# Refining a nanobody against a bacterial Rieske domain-containing protein

The starting design is a 122-residue nanobody that sits mainly on the loops of its target, a bacterial Rieske domain-containing protein.

Target sequence: MAFARAAKTNEITPGTIREFQVEGKAIALANVGGKFYAINNTCLHRGGPLGQGVMDKNIVTCPWHGWQYDVTTGKISQNPAVGVDCYRVEVRGEDIFVDADSPC

Starting nanobody: EVQLVESGGGLVQPGRSLTLSCAASGFVSDGSIMGWYRQAPGKQRELVAAIINGRSGYADSVKGRFTISRDNAKNSIYLQMNSLRPEDTALYYCALEQSDDRLPYGPIYTYWGQGTQVTVSS

Backbone model:
Amino acid sequence: MAFARAAKTNEITPGTIREFQVEGKAIALANVGGKFYAINNTCLHRGGPLGQGVMDKNIVTCPWHGWQYDVTTGKISQNPAVGVDCYRVEVRGEDIFVDADSPC
Amino acid sequence: EVQLVESGGGLVQPGRSLTLSCAASGFVSDGSIMGWYRQAPGKQRELVAAIINGRSGYADSVKGRFTISRDNAKNSIYLQMNSLRPEDTALYYCALEQSDDRLPYGPIYTYWGQGTQVTVSS
């Protein structure tokens, strides 16, 4: 329902993704060219941690079996009808806030 | 190694309903995506609906009218198509996408059925 502080902007370097806990949810937070995106951390395939994945532009590759997601939408790249939840993100000063109850 | 068989297509009047079925034989991973695609003559094949681990999604053109479901015990998916329109006329294909869980970054394999025709015409 409400935004919660998830991380500082400097904790996620451009072109990378990291996992954080926000209100009891594991959230993968990506920095794409200075803009931040939040998706659920749990890969739909077998639960692999997307925040430990590898980024190429907007796409994260899950480190377990290589399933790929667009971090801007949460959708699976090869089947964009389905995906993980994406969340609204606001940057307030040096802090990144995520509303883990609202879709992006 | 996996075969997909669709059924349930037919000729119906606009506004009516049909249920499509797809049964998979062979190995189906519980982490696989199954879905429905359709192709009208002269058009590209388009995604209609997909389901993975209880999560489903739909093309905008069918949201609110079509419902996908999956029965893992039967290795089957279904497409309930309500309020059918002439533009839903197409050959409907079942698809399965899965990886070999033993291979890190292994290929994702896609399997297709032969299709079942849905024709919506007065």

Every structure and every effect described here is computed, not measured. Residues are numbered sequentially along each chain, not by an antibody scheme.

In CDR1, S29 and D30 make polar contacts with target R46, while I33 rests against target W67, I76 and N79. Framework residue L47 covers target N79, P80 and A81. CDR2 lies over target L44 and V82, and its R55 forms a salt bridge with target D85. CDR3 reaches from target H45 and R46 across to P63 and W67. Each variant is made from the working design, the best one so far, and compared with it.

## CDR2 and CDR3 across the site

The first variant combines A50I and I52H in CDR2. A50 rests on target V82, and I52 on target L44 and V82. Set against the working design, this variant is predicted to be a much weaker binder.

It cannot be placed on the target with confidence. Extra bulk at 50 or a polar ring at 52 may disrupt this hydrophobic patch, but the swaps are not tested separately.

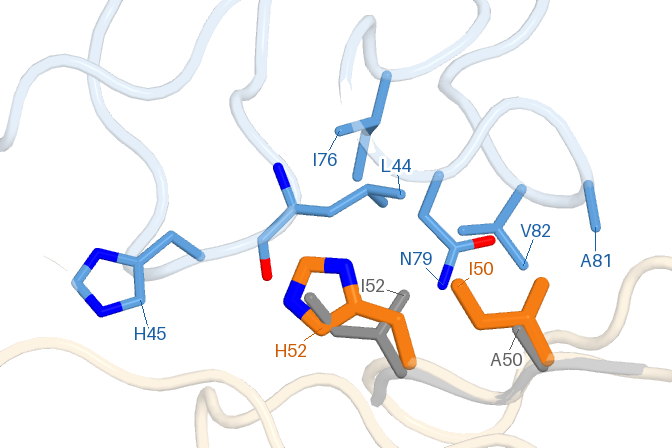
A50I and I52H laid onto the earlier pose near target L44 and V82, with old side chains gray, new ones orange and target residues blue. These views use one predicted model apiece and draw its polar contacts as dashes; some don't hold up in repeat predictions, and the text doesn't count them.

In CDR3, I108T changes a residue that lies against target W67. Its predicted effect on binding is to reduce it.

The pose is uncertain, so there are no new contacts to read. Threonine is smaller and more polar than isoleucine, and probably covers the tryptophan ring less well.

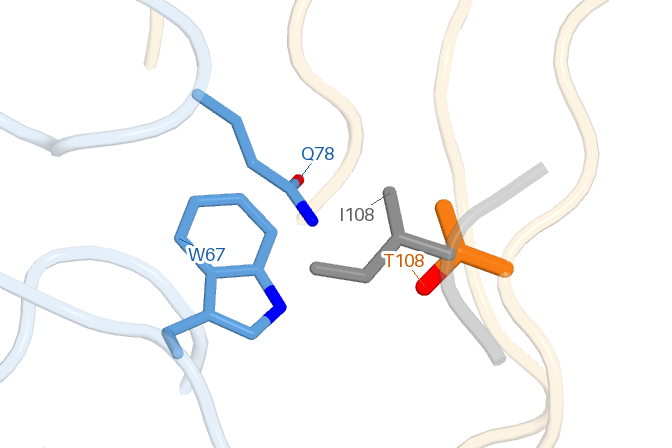
I108T beside target W67 and Q78.

Next come E97Q and Y105R. E97 only grazes target W67, Q78 and N79, while Y105 leans on target T61 and P63. If we introduce this pair, we see much tighter predicted binding, and both swaps enter the working design.

Q97 hydrogen-bonds to target N79 and the backbone of Q78. R105 makes a backbone-to-backbone bond with target W64 and touches G66, and binder I108 gains contact with target Q78. Glutamine's amide can donate hydrogen bonds where charged glutamate cannot, which may suit this loop, though either swap could drive the gain.

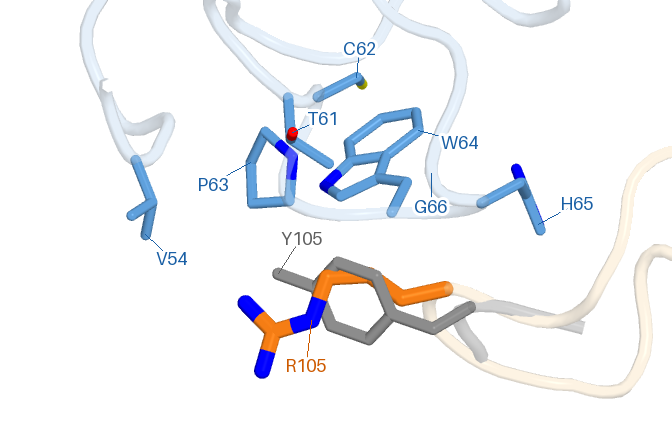
Y105R near target T61, P63, W64 and G66.

S56M and G57L enlarge CDR2 residues at the edge of the interface: S56 brushes target V82, and G57 target A81 and V82. Against the working design, this variant is a much weaker binder in the prediction.

No reliable pose emerges. The larger side chains may not fit, or the backbone may need glycine's flexibility at 57.

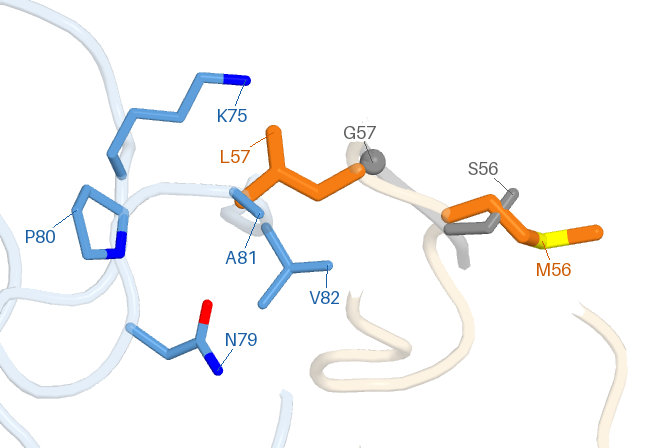
S56M and G57L laid onto the earlier pose near target P80, A81 and V82.

## Around target H45 and R46, and the CDR2 edge

D101H and R105H both introduce histidine. D101 forms a salt bridge with target R46, hydrogen-bonds to H45 and uses its backbone to bond to H65. R105 meets target W64 and G66. What the pair does to modelled binding is reduce it.

H101 still touches target R46 and bonds to H65, but the salt bridge and H45 bond disappear. H105 bonds to the backbone of target P63, and binder S29 lets go of target R46. Removing a negative charge beside that arginine is a plausible cost, although the swap at 105 may also contribute.

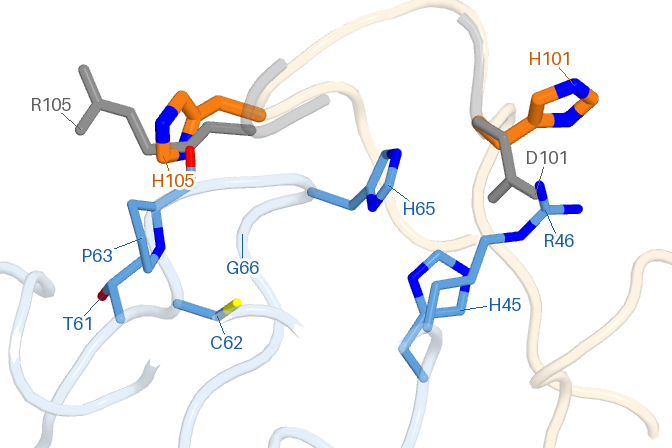
D101H and R105H among target H45, R46, P63 and H65.

S99N replaces a CDR3 serine that hydrogen-bonds to target H45 and W67. With this swap, predicted binding holds about steady, and the working design keeps serine.

N99 retains the bond to target H45 but trades W67 for the backbone of H65, while binder R105 loses contact with target G66. The gains and losses appear to cancel.

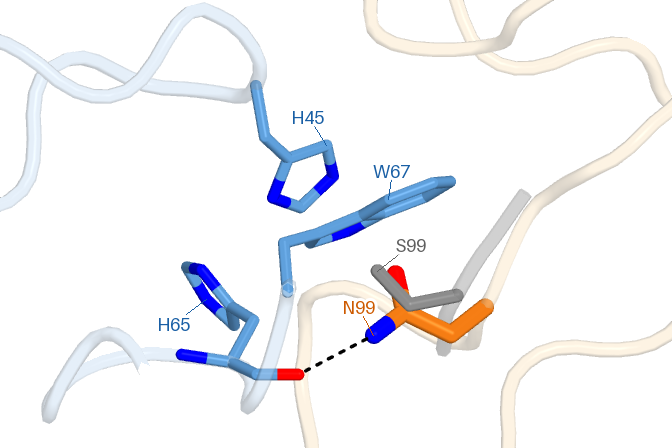
S99N among target H45, H65 and W67.

S56T adds a methyl group to the serine that skims target V82. This variant is predicted to be a roughly equivalent binder, and it is not carried forward.

T56 touches target V82 just as lightly, so the added methyl probably has little to engage.

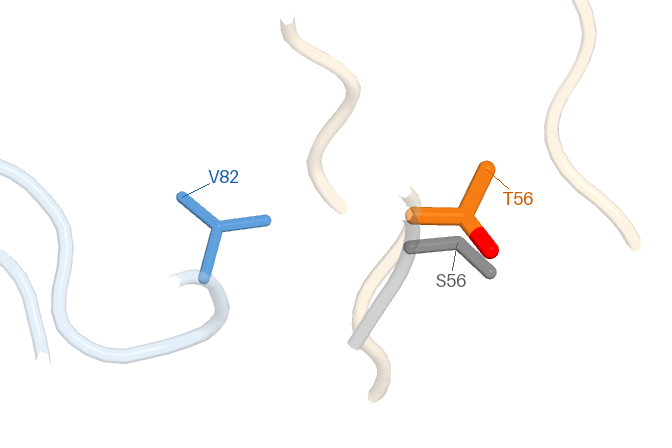
S56T beside target V82.

Now take S29D with S56P. S29 hydrogen-bonds to target R46, and S56 has only its glancing contact with target V82. The computed effect is to improve binding, and both swaps are kept.

D29 forms a salt bridge with target R46 and hydrogen-bonds to H45, while P56 stays peripheral. Binder S99 loses its bond to target H45, and R105 its contact with target G66. The new charge pair is the likeliest benefit, but proline might also help by stiffening the backbone.

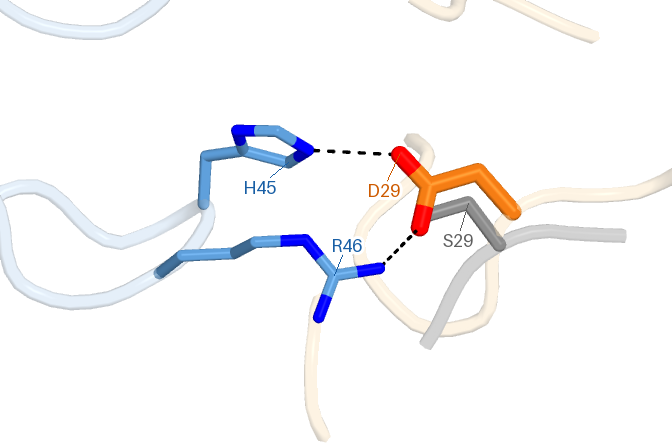
S29D beside target H45 and R46.

## CDR3 at target P63 and Q78, with the neighbouring loops

Q97E and R105Y restore the starting residues. Q97 bonds to target Q78 and N79, while R105 now rests on target P63 and keeps its backbone bond with W64. If we make these reversals, we see much looser predicted binding.

E97 lies against target W67 without glutamine's hydrogen bonds, and Y105 settles on target V54, T61 and P63. This mirrors the earlier gain and suggests that the extra surface contact cannot replace the polar bonds.

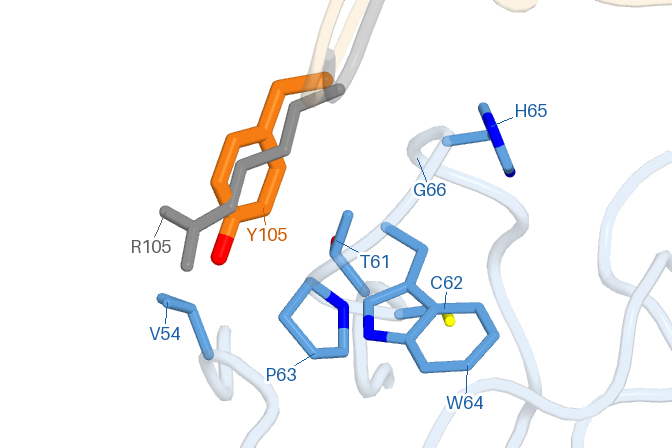
R105Y near target V54, T61, P63 and W64.

R105F changes only the arginine that meets target P63 and W64. Set against the working design, it gives a weaker predicted binder.

F105 keeps contact with target P63 but lacks the W64 bond. Arginine is therefore favored over phenylalanine here, perhaps for its flexibility or charge. A backbone bond needs no particular side chain, so the contacts do not fully explain why.

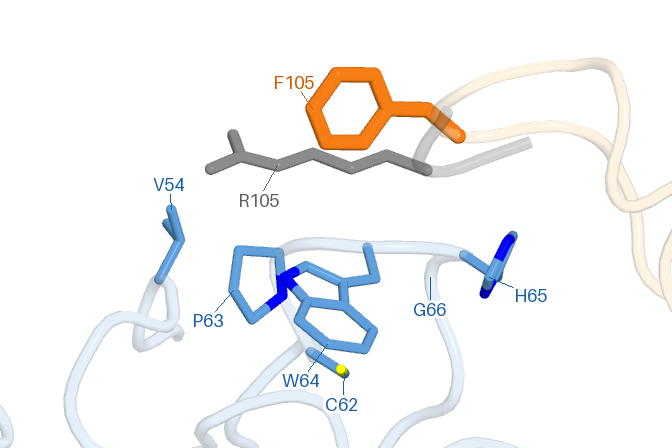
R105F beside target P63 and W64.

G31S and Q97M alter a CDR1 glycine that just reaches target H45 and the glutamine bonded to target Q78 and N79. What they do to predicted binding is reduce it sharply.

S31 touches target H45 and R46 and bonds to the H45 backbone, while M97 merely rests on target Q78. Elsewhere, binder N53 loses its bond to the target H45 backbone, D101 its packing against target H65, and I108 its contact with target Q78. Methionine's lack of an amide may be the cost, or S31 may displace its neighbour N53.

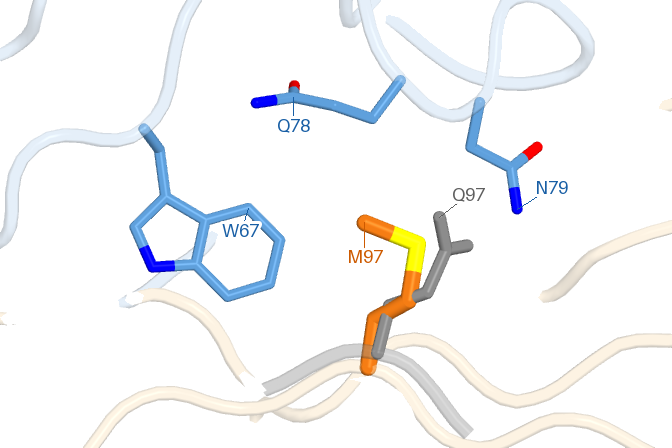
Q97M among target W67, Q78 and N79.

Another variant pairs N53V with R105F. N53 hydrogen-bonds to the backbones of target L44 and H45, and R105 meets target P63 and W64. Introducing both gives much looser modelled binding.

V53 hardly reaches its former partners, F105 lies on target V54, T61 and P63, and binder S99 loses its bond to target W67. The drop is larger than for R105F alone, which suggests that N53 matters. Valine's side chain cannot hydrogen-bond to the target's exposed backbone.

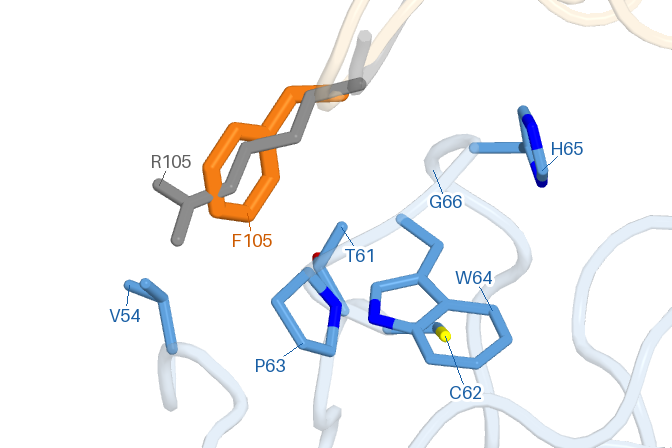
R105F near target V54, T61 and P63.

I51V and I52L are conservative CDR2 swaps. I51 scarcely meets target V82, whereas I52 sits against target L44 and V82. Compared with the working design, this variant is expected to be a much weaker binder.

V51 has no stable target contact, L52 keeps isoleucine's partners, and binder N53 loses its bond to the target H45 backbone. A subtle shift in the loop may be responsible, but the contacts hardly explain so large a loss.

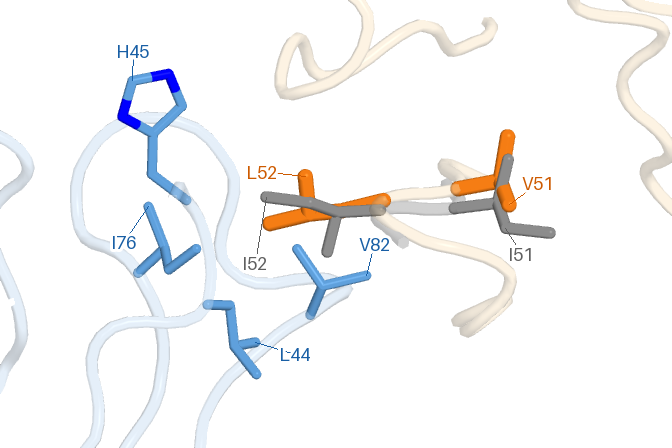
I51V and I52L near target L44, H45 and V82.

Q97S shortens the side chain that bonds to target N79 and the backbone of Q78. Its predicted effect is a large reduction in binding.

The variant has no dependable pose. Because this swap comes alone, it shows the importance of position 97 directly. Serine is polar but probably too short to reach glutamine's partners.

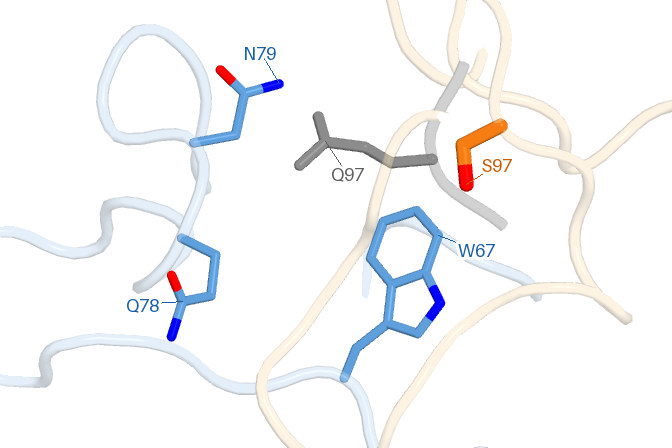
Q97S among target W67, Q78 and N79.

## CDR3 around target H65 and W67

S99N returns, now in a working design that carries D29 and P56. Here S99 hydrogen-bonds only to target W67. If we introduce the swap, we see tighter predicted binding, and N99 is carried forward.

N99 keeps the bond to target W67 and also reaches the backbone of H65. Binder D101 loses its salt bridge with target R46 and its packing against H65. Earlier, asparagine traded one partner for another, whereas here it gains a partner, which may explain the difference. A neutral swap can be worth revisiting once its surroundings change.

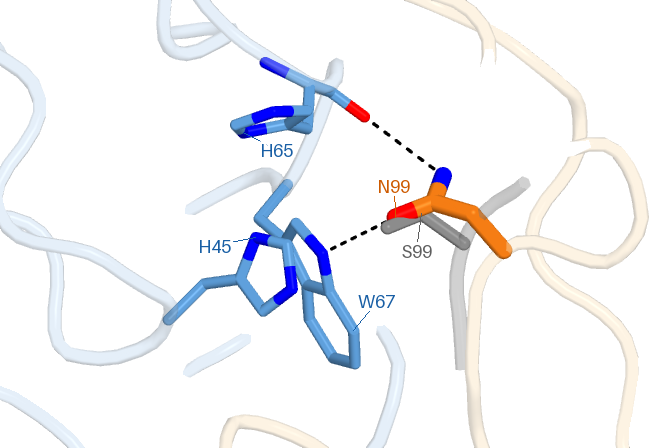
S99N with target H45, H65 and W67.

N99S and R105Y again restore starting residues. N99 bonds to target H65 and W67, while R105 now only skims target P63 through G66. This variant is computed to be a weaker binder than the working design.

S99 bonds only to target W67. Y105 rests on target P63 and makes a backbone bond with W64, and binder D101 regains its salt bridge with target R46. Undoing N99 could account for the loss despite these gains, so tyrosine's part is unclear.

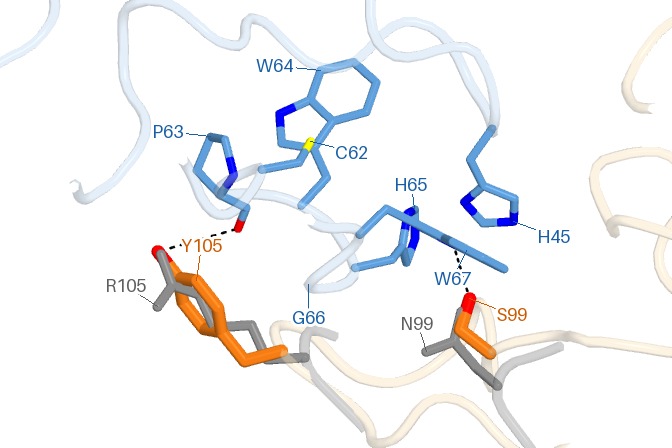
N99S and R105Y near target P63, W64, H65 and W67.

Q97S and I108W shrink the residue bonded to target Q78 and N79 and enlarge the one lying on target W67 and Q78. Together they greatly reduce predicted binding.

The variant cannot be positioned reliably. Q97S alone already causes a large loss, so we learn only that tryptophan at 108 does not rescue it.

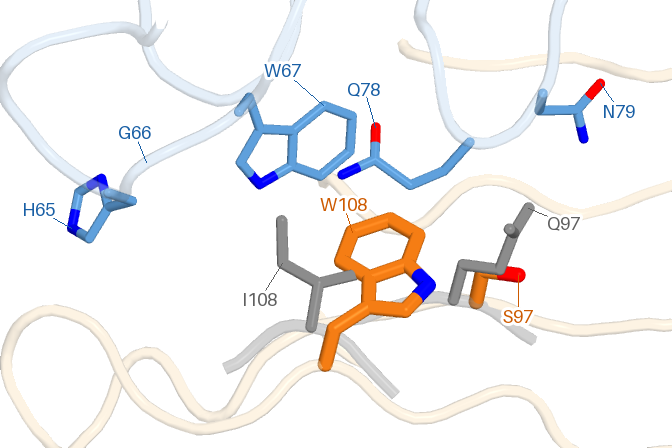
Q97S and I108W near target W67, Q78 and N79.

Q97F and R105F put aromatic rings in place of the glutamine bonded to target Q78 and N79 and the arginine skimming target P63 through G66. With both introduced, we see much looser predicted binding.

F97 makes only faint contact with target W67, Q78 and N79, although F105 lies against target P63, H65 and G66. Losing the amide at 97 is again a likely cause, and R105F is unfavorable when tried alone.

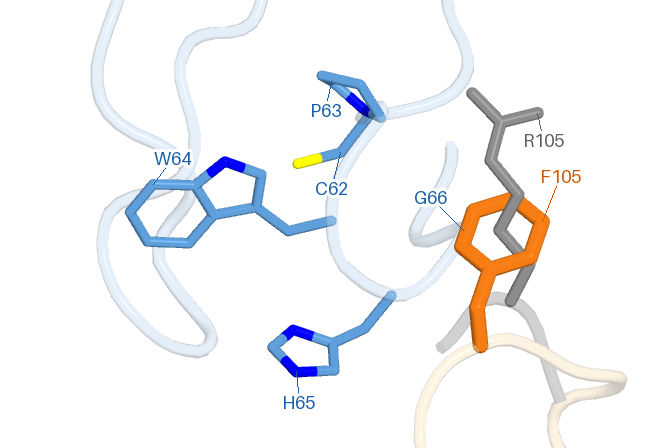
R105F beside target P63, H65 and G66.

## The whole interface

The best design carries S29D, S56P, E97Q, S99N and Y105R. It is predicted to bind much more tightly than the starting nanobody, and its interface is modelled with confidence.

Final nanobody: EVQLVESGGGLVQPGRSLTLSCAASGFVDDGSIMGWYRQAPGKQRELVAAIINGRPGYADSVKGRFTISRDNAKNSIYLQMNSLRPEDTALYYCALQQNDDRLPRGPIYTYWGQGTQVTVSS

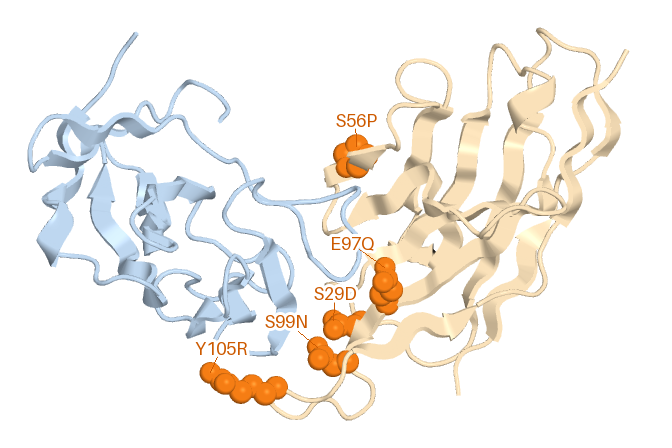
The final complex, with the target pale blue, the binder pale orange and the side chains that differ from the start as orange spheres.

The predictions favor a binder that offers amide side chains to this target's backbone. Q97, at target Q78 and N79, is the clearest case, since every variant that replaces it fares much worse. N53 plays a similar role at target L44 and H45, and N99 at target H65 and W67, although N99 helps only in the design carrying D29 and P56.

They also favor an acidic residue at 29 facing target R46, a gain seen only alongside P56. Isoleucine is preferred to threonine at 108, against target W67, and arginine to phenylalanine at 105. Binder I33, L47 and R55 remain in the interface but are never varied, and position 56 tolerates threonine or proline.

The predictions argue against removing those amides or putting aromatic rings at 105 simply to add contact. They also discourage reshaping binder positions 50 to 52, near target L44 and V82, or enlarging 56 and 57 together.